Q: How does a nanobody grip a surface where hydrophobic strand residues lie among loops and exposed backbone groups, which need partners once water is displaced? That is the problem at this site on a bacterial rhodanese domain-containing protein.

The target is: MRSILDAKTPVAVVDARTAQYDDGKRISGAISLPADSSTEAIEKALPDKNQLVVTYCSNLKCPASKILSEKLIEMGYKNVLKYPDGLEGWLQAGQPAAEASKPM

The starting nanobody is: QVQLQESGGGLVQAGGSLRLSCAASGSISSIDFMGWYRQAPGKQREFVAISIFDETREAGSVKGRFTISRDNAKNTVYLQMNSLEPEDTAVYYCNVYWGGIHYWGQGTQVTVSA

Predicted starting complex, target first:
């Protein structure tokens, strides 16, 4: 089974932060798909409209996740959810993060 | 390492109900992404329901009939399946997304007879 087959990913976790808010930290396994992406870029990243997609951004105050989710729904994506607590919530839940870039 | 143990599948007549359970174990903290998928013979695996923190979503094809819930203290997710139809016949898989990795159960067979 090839690891790059998007149609077989059980959930696509996408980071909706635009460049000015993307600090380089990311939910493990997520991809960058900024809320201001073109429809062409979105379709390239998420070619299957039936793919379950979860959008997130930094935290509860960040609007980018909602903006992207609404755009995905308008584009015909059938299964779109938001993760409102965002990267903060993921880290607070004790999930392993890729924090090997600059310890100490 | 996450290990998943599914239970609750079986044979049921149309209109009946089943409750699936999936318990997650291993060297893990809390799990925020837990869900159910199914695969019928000759079809692609499809989304059924997911629980993400306080949020839940059921697929349109099962909405109103299936309800996902979970017990965070036990790292266990449930799928209550009501008003079952023969088209719901499939192998049902539990999925956990933890640490950027998708973990799958072995699957439990649900068969709905007319």
């Amino acid at each position: 089974m090839r690891s790059i087959l998007d149609a077989k990913t059980p959930v696509a976790v996408v980071d909706a932060r635009t460049a000015q808010y993307d600090d380089g930290k990311r939910i493990s396994g997520a991809i960058s798909l900024p809320a201001d992406s073109s429809t062409e870029a979105i379709e390239k990243a998420l070619p299957d409209k039936n793919q379950l997609v979860v959008t997130y951004c930094s935290n509860l105050k960040c609007p980018a996740s909602k903006i992207l989710s609404e755009k995905l729904i308008e584009m015909g994506y059938k299964n779109v959810l938001k993760y409102p607590d965002g990267l903060e919530g993921w880290l607070q839940a004790g999930q392993p993060a890729a924090e090997a870039s600059k310890p100490m | 390492q996450v290990q998943l143990q599914e239970s609750g599948g079986g044979l049921v007549q149309a209109g009946g109900s089943l409750r699936l359970s999936c318990a997650a174990s291993g060297s893990i903290s809390s799990i925020d992404f837990m869900g159910w998928y199914r695969q019928a013979p000759g079809k692609q695996r499809e989304f059924v329901a997911i629980s993400i923190f306080d949020e839940t979503r059921e697929a349109g094809s099962v909405k109103g009939r299936f309800t996902i819930s979970r017990d965070n203290a036990k790292n266990t997710v449930y799928l209550q399946m009501n008003s079952l139809e023969p088209e719901d016949t499939a192998v049902y898989y539990c999925n956990v997304y933890w640490g950027g990795i998708h973990y799958w159960g072995q699957g439990t067979q649900v068969t709905v007879s007319a």

A: Initially, the binder's framework residues Tyr37 and Trp104 meet target Pro10, its CDR2 loop covers target Leu52, Val54, Leu81 and Tyr83, and CDR1 and CDR3 reach target Gln95 and Ser28. All structures and binding effects here are computed rather than measured. Numbering is sequential along each chain, not an antibody scheme.

Q: Does mutating the binder with Arg57Met and Gly99Asp strengthen its hold?

A: Yes, predicted binding is far stronger, and both mutations carry forward. In CDR2, Arg57 hydrogen-bonds to the backbone of target Lys78 and Val80; methionine instead lies along target Asn79, Val80 and Leu81. In CDR3, Asp99 adds a hydrogen bond to target Ser28. Either change could explain the gain.

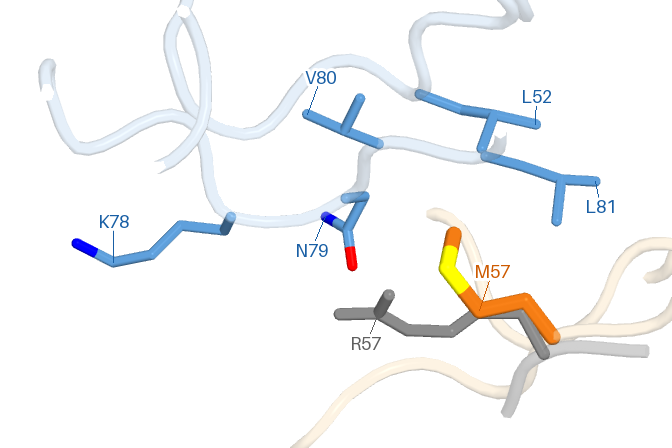
Arg57Met near target Asn79, Val80 and Leu81, with the old side chain gray, the new orange and target residues blue. The close-ups each come from a single predicted structure, whose polar contacts are dashed; a bond that most other predictions lack is treated as absent in the text.

Q: Should the Asn95Gly, Tyr97Trp candidate bind worse than the best design so far?

A: Yes, it should bind far worse. In CDR3, Trp97 touches more of the target but loses tyrosine's hydrogen bond to the target Ser28 backbone. Gly95 gives up a glancing contact with target Pro10 and may loosen the loop.

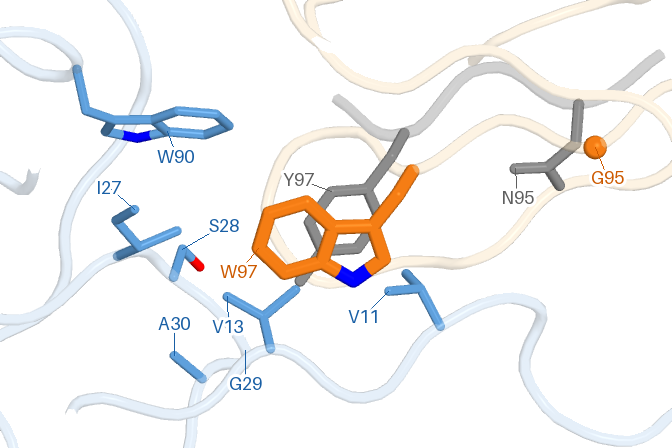
Tyr97Trp and Asn95Gly, with target Val11, Val13 and Ser28.

Q: Do Ile52Met, Ala59Ser and Tyr97Glu sacrifice binding strength?

A: Yes, a large loss is predicted, and no reliable bound arrangement emerges. Ile52 normally rests against target Val54, Leu81 and Tyr83, and Tyr97 against target Val13. A charge beside that valine may be costly.

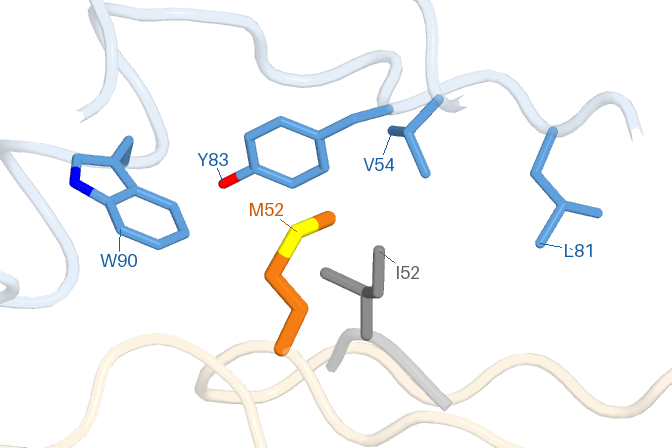
Ile52Met beside target Val54, Leu81 and Tyr83.

Q: True or false: Ile50Val, Ile52Pro and His102Phe make a weaker binder.

A: True, far weaker in the prediction, which cannot place the binder with confidence. The original Ile50 and His102 touch target Leu52 and Pro10, respectively. Proline might distort CDR2, but there are no new contacts to judge by.

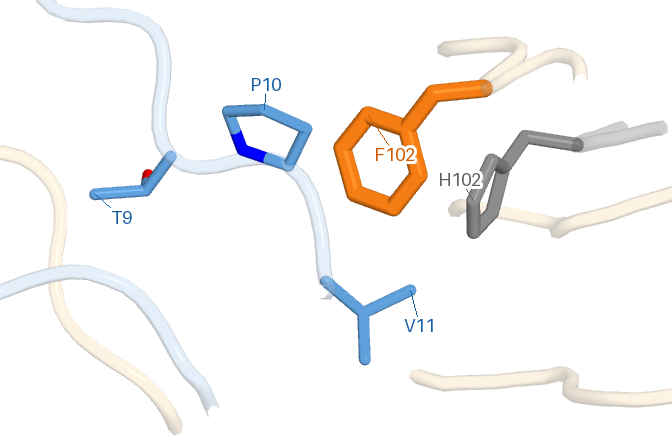
His102Phe beside target Thr9, Pro10 and Val11.

Q: Do Asp32His, Phe33Trp and Gly100Pro do anything to binding at all?

A: Not really; predicted binding is similar, and they are not kept. In CDR1, Trp33 covers target Val11, Val13 and Trp90 as phenylalanine does, while His32 loses a hydrogen bond to target Gln95. Pro100 only grazes the target.

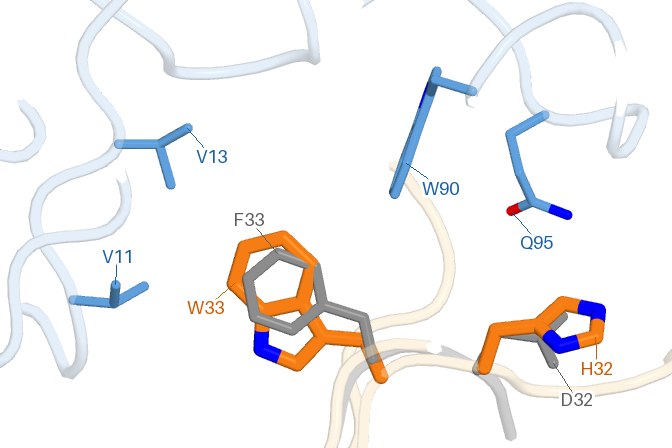
Phe33Trp and Asp32His, with target Val13, Trp90 and Gln95.

Q: Do Tyr97Thr, Trp98Tyr and Asp99Met strengthen the hold?

A: No, modelled binding gets much weaker. CDR3 loses both hydrogen bonds to target Ser28, plus Trp98's contact with target Pro96. Met99 still touches that proline, apparently without making up the difference.

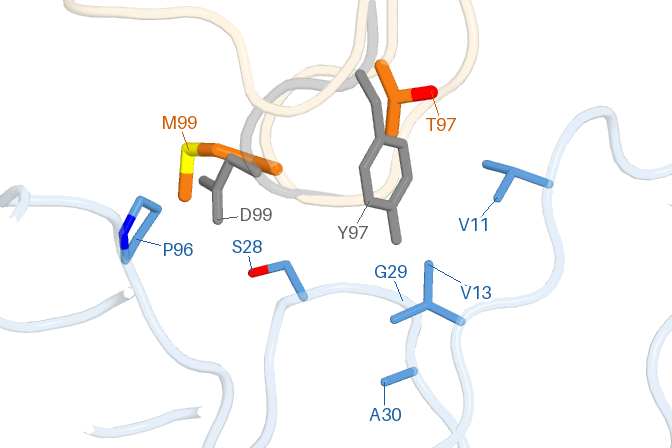
Asp99Met and Tyr97Thr, with target Val11, Ser28 and Pro96.

Q: Should the Met57Ile, Ala59Ser candidate bind worse than the best design so far?

A: Yes, far worse by prediction, with no trustworthy placement. Ala59 only brushes target Asn79, whereas Met57 follows target residues 79 to 81. Isoleucine, branched near its backbone, may fit poorly there, though the serine could also be responsible.

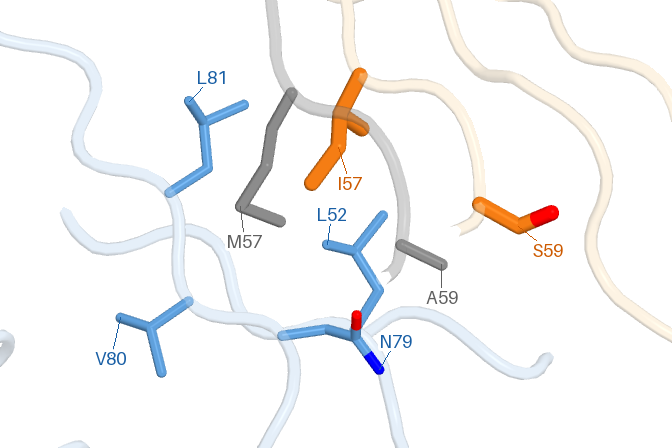
Met57Ile and Ala59Ser, with target Asn79, Val80 and Leu81.

Q: Do Tyr97Arg and Gly100Lys sacrifice strength?

A: Yes, computed strength falls sharply. Arg97 retains the hydrogen bond to the target Ser28 backbone, and Lys100 leans on that serine. However, position 97 loses target Val13 and Trp98 loses target Pro96, suggesting that the hydrogen bond alone is insufficient.

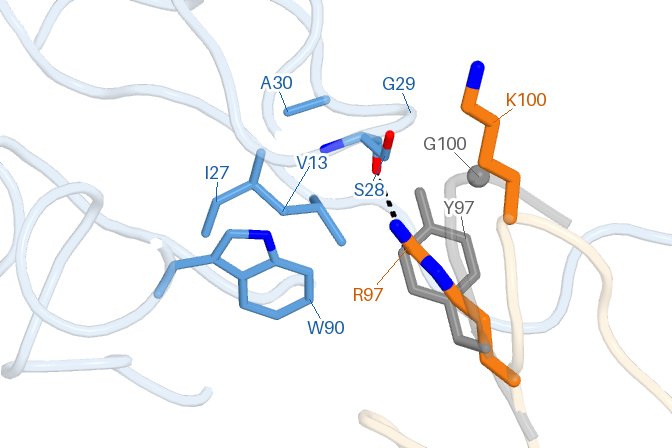
Tyr97Arg and Gly100Lys, with target Val13 and Ser28.

Q: True or false: Met57Lys, Asp99Ile and Gly100Asn weaken binding.

A: True, it is expected to be far weaker, and the complex is uncertain. Restoring a positive charge beside target Leu81 could hurt, as could removing the aspartate that bonds to target Ser28.

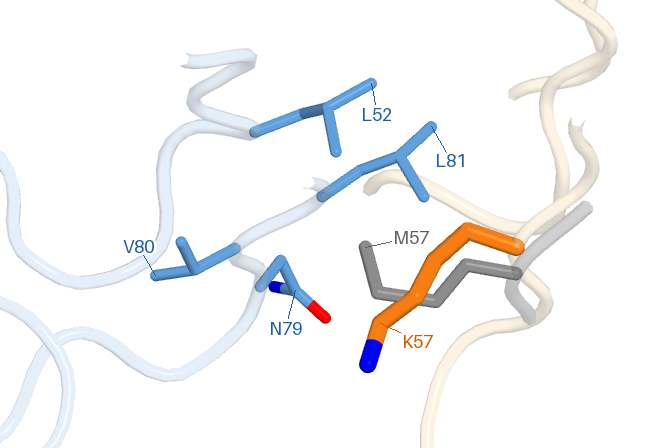
Met57Lys beside target Asn79, Val80 and Leu81.

Q: Do Asp32Gly, Ile52Val and Tyr97Leu change binding at all?

A: Yes, they greatly strengthen predicted binding, and all three carry forward. Gly32 takes over aspartate's hydrogen bonding to target Gln95 using its backbone, joined by the Ser30 backbone. Val52 keeps target Val54 and Tyr83, while Leu97 drops the bond to target Ser28 and makes little contact. Smaller residues may let CDR1 settle better.

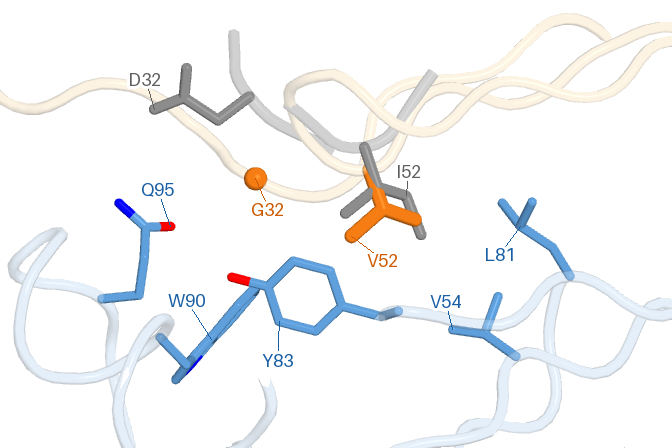
Ile52Val and Asp32Gly, with target Val54, Tyr83 and Gln95.

Q: Do Phe33Ser, Ile50Val and Met57Leu strengthen that design's hold?

A: No, predicted binding becomes much weaker. Ser33 abandons phenylalanine's contacts with target Val13, Ile27, Val54 and Trp90, and Val50 no longer reaches target Val11. Leu57 keeps methionine's partners, so lost hydrophobic cover at the other two positions is the likelier cause.

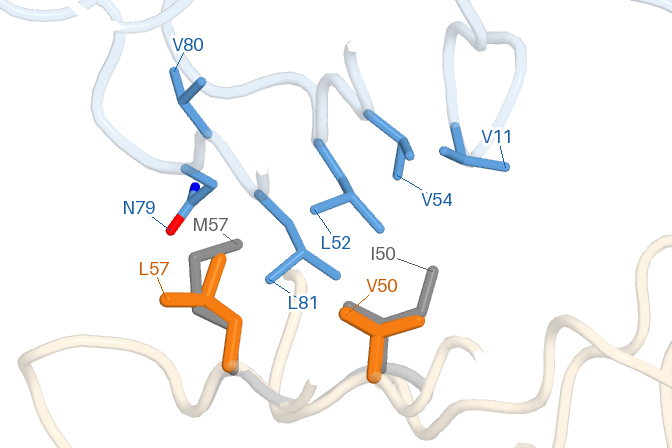
Met57Leu and Ile50Val, with target Val11, Leu52 and Leu81.

Q: Should the Asp54Ser, Ile101Val candidate bind worse than the best design so far?

A: No, it should bind about the same, and it is not adopted. Neither binder position contacts the target consistently, before or after mutation.

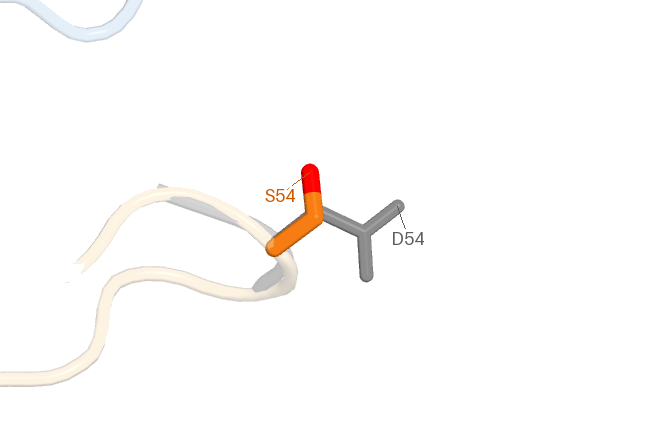
Asp54Ser, with no target residue close enough to draw.

Q: Do Ile28Ser, Ser30Ile and Phe33Ile sacrifice strength?

A: No, predicted strength improves, and these CDR1 mutations carry forward. Binder position 28 stays off the target, and Ile30 preserves the backbone bond to target Gln95. Ile33 keeps only target Trp90 among phenylalanine's partners, while Val52 gains target Leu81. These contacts do not clearly explain the improvement.

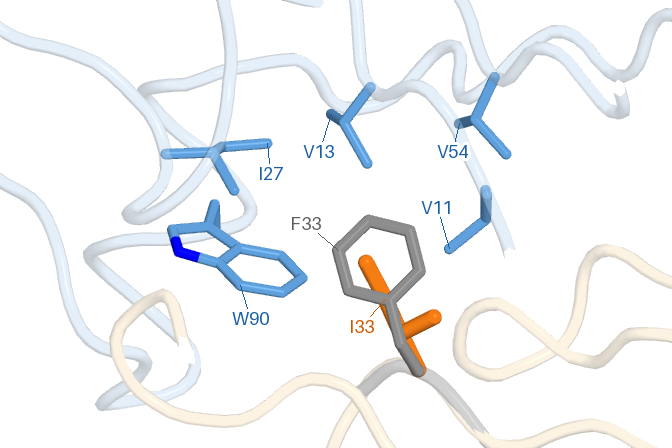
Phe33Ile beside target Val13, Ile27, Val54 and Trp90.

Q: True or false: Phe53Leu and Met57Leu make a weaker binder.

A: False; modelled binding barely shifts, and the best design so far stands. In CDR2, Leu53 meets target Tyr83, Trp90, Ala93 and Gln95 just as phenylalanine does, and Leu57 retains methionine's contacts. Leucine seems to supply enough nonpolar surface at both.

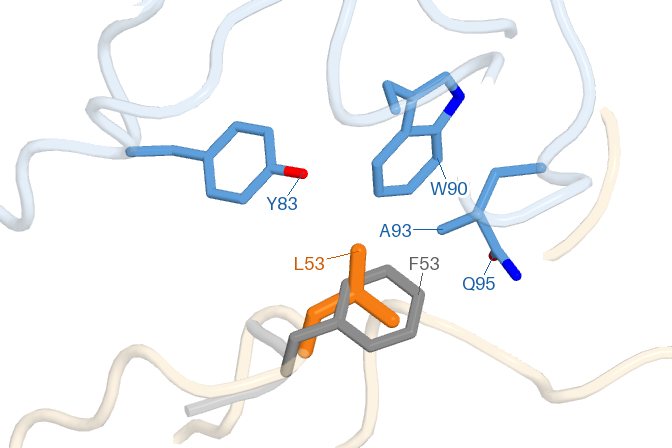
Phe53Leu beside target Tyr83, Trp90, Ala93 and Gln95.

Q: Do Phe53His, Glu55Tyr and Leu97His do anything to binding?

A: Not really; the set is predicted to be neutral and is left behind. His53 loses target Ala93, while Tyr55 trades target Leu81 for a hydrogen bond to target Asp85. His97, like leucine, hardly touches the target. Gains and losses may cancel.

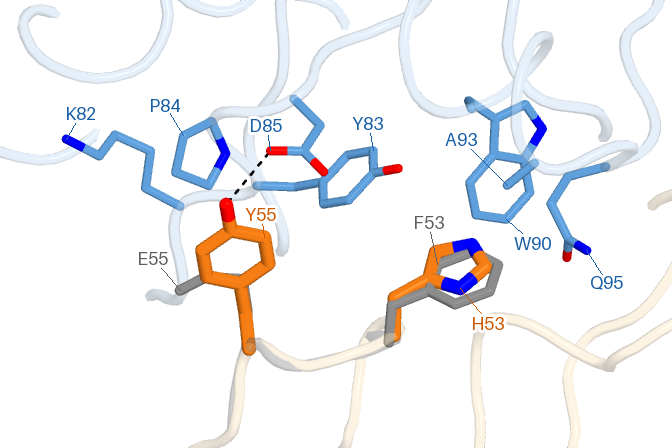
Glu55Tyr and Phe53His, with target Tyr83, Asp85 and Trp90.

Q: Do Val52Tyr and Asn95Tyr strengthen the hold?

A: No, computed binding is far weaker. Tyr52 exchanges target Leu81 for Trp90, and Tyr95 adds target Val11, but binder Ile50, Glu55 and Met57 each lose a contact. The bulky rings may push their neighbours off the surface.

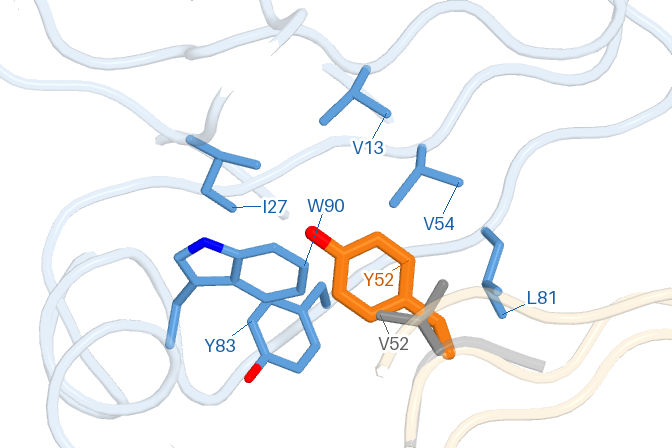
Val52Tyr beside target Val54, Tyr83 and Trp90.

Q: Should the Phe53His, His102Val candidate bind worse than the best design so far?

A: Yes, it is expected to bind worse. His53 gains a hydrogen bond to target Tyr83 but loses target Ala93. Val102 still touches target Pro10 but lacks histidine's bond to target Thr9. Either loss could matter.

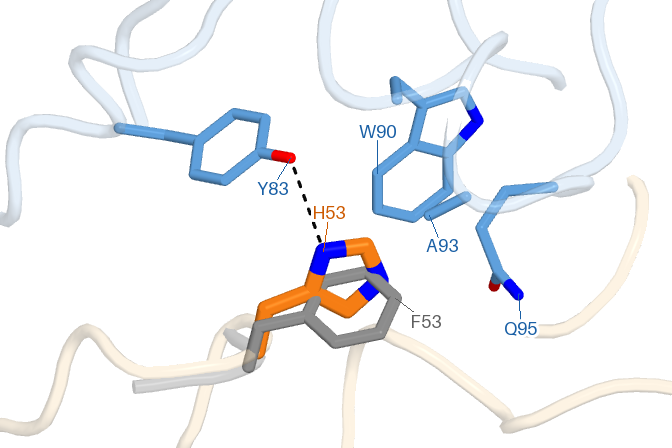
Phe53His beside target Tyr83, Trp90 and Ala93.

Q: Do Ile50Leu and Val52Glu sacrifice strength?

A: Yes, a great deal of predicted strength goes, and no dependable complex forms. Ile50 normally covers target Val11 and Leu52, and Val52 sits among target Val54, Leu81 and Tyr83. Burying a carboxylate there is probably unfavorable.

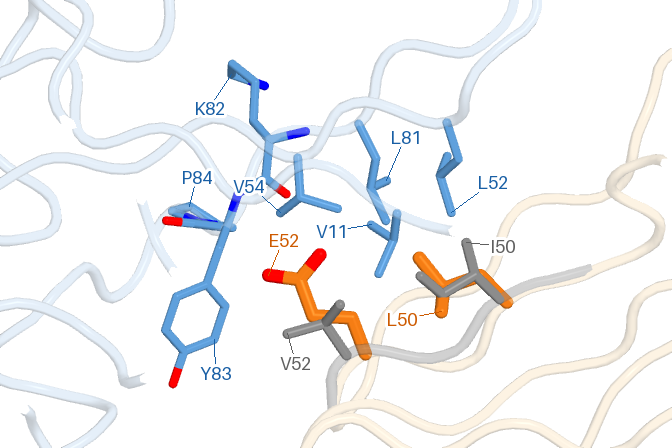
Val52Glu and Ile50Leu, with target Leu52, Val54 and Tyr83.

Q: Which design is best overall?

A: The one carrying Ile28Ser, Ser30Ile, Asp32Gly, Phe33Ile, Ile52Val, Arg57Met, Tyr97Leu and Gly99Asp. It is predicted to bind far better than the start, with a confidently modelled interface.

Its sequence is: QVQLQESGGGLVQAGGSLRLSCAASGSSSIIGIMGWYRQAPGKQREFVAISVFDETMEAGSVKGRFTISRDNAKNTVYLQMNSLEPEDTAVYYCNVLWDGIHYWGQGTQVTVSA

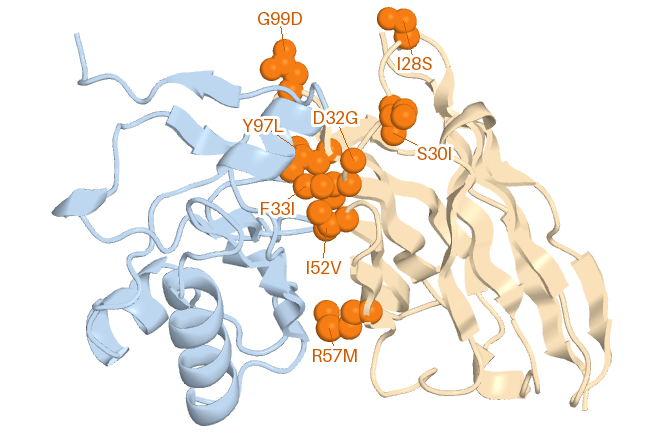
The final complex, with the target pale blue, the binder pale orange and side chains that differ from the start as orange spheres.

Q: What does this target want from a binder?

A: Mutations come in groups, so individual preferences are inferences. The predictions favor a hydrophobic CDR2: Ile50 against target Val11 and Leu52, compact Val52 against target Val54 and Tyr83, phenylalanine or leucine at 53, and methionine or leucine at 57 along target Asn79 to Leu81. Binder position 33 suits a hydrophobic residue against target Trp90, with no ring required.

Around that core, they favor hydrogen bonds from the backbone of binder residues 30 and 32 to target Gln95, from Asp99 to target Ser28, and from His102 to target Thr9. The framework's Tyr37, Phe47 and Trp104 also contact the target but are never varied.

The predictions disfavor candidates with charge, proline or extra bulk at binder position 52, serine at 33, isoleucine or positive charge at 57, and charge, threonine or tryptophan at 97, where leucine serves with little contact.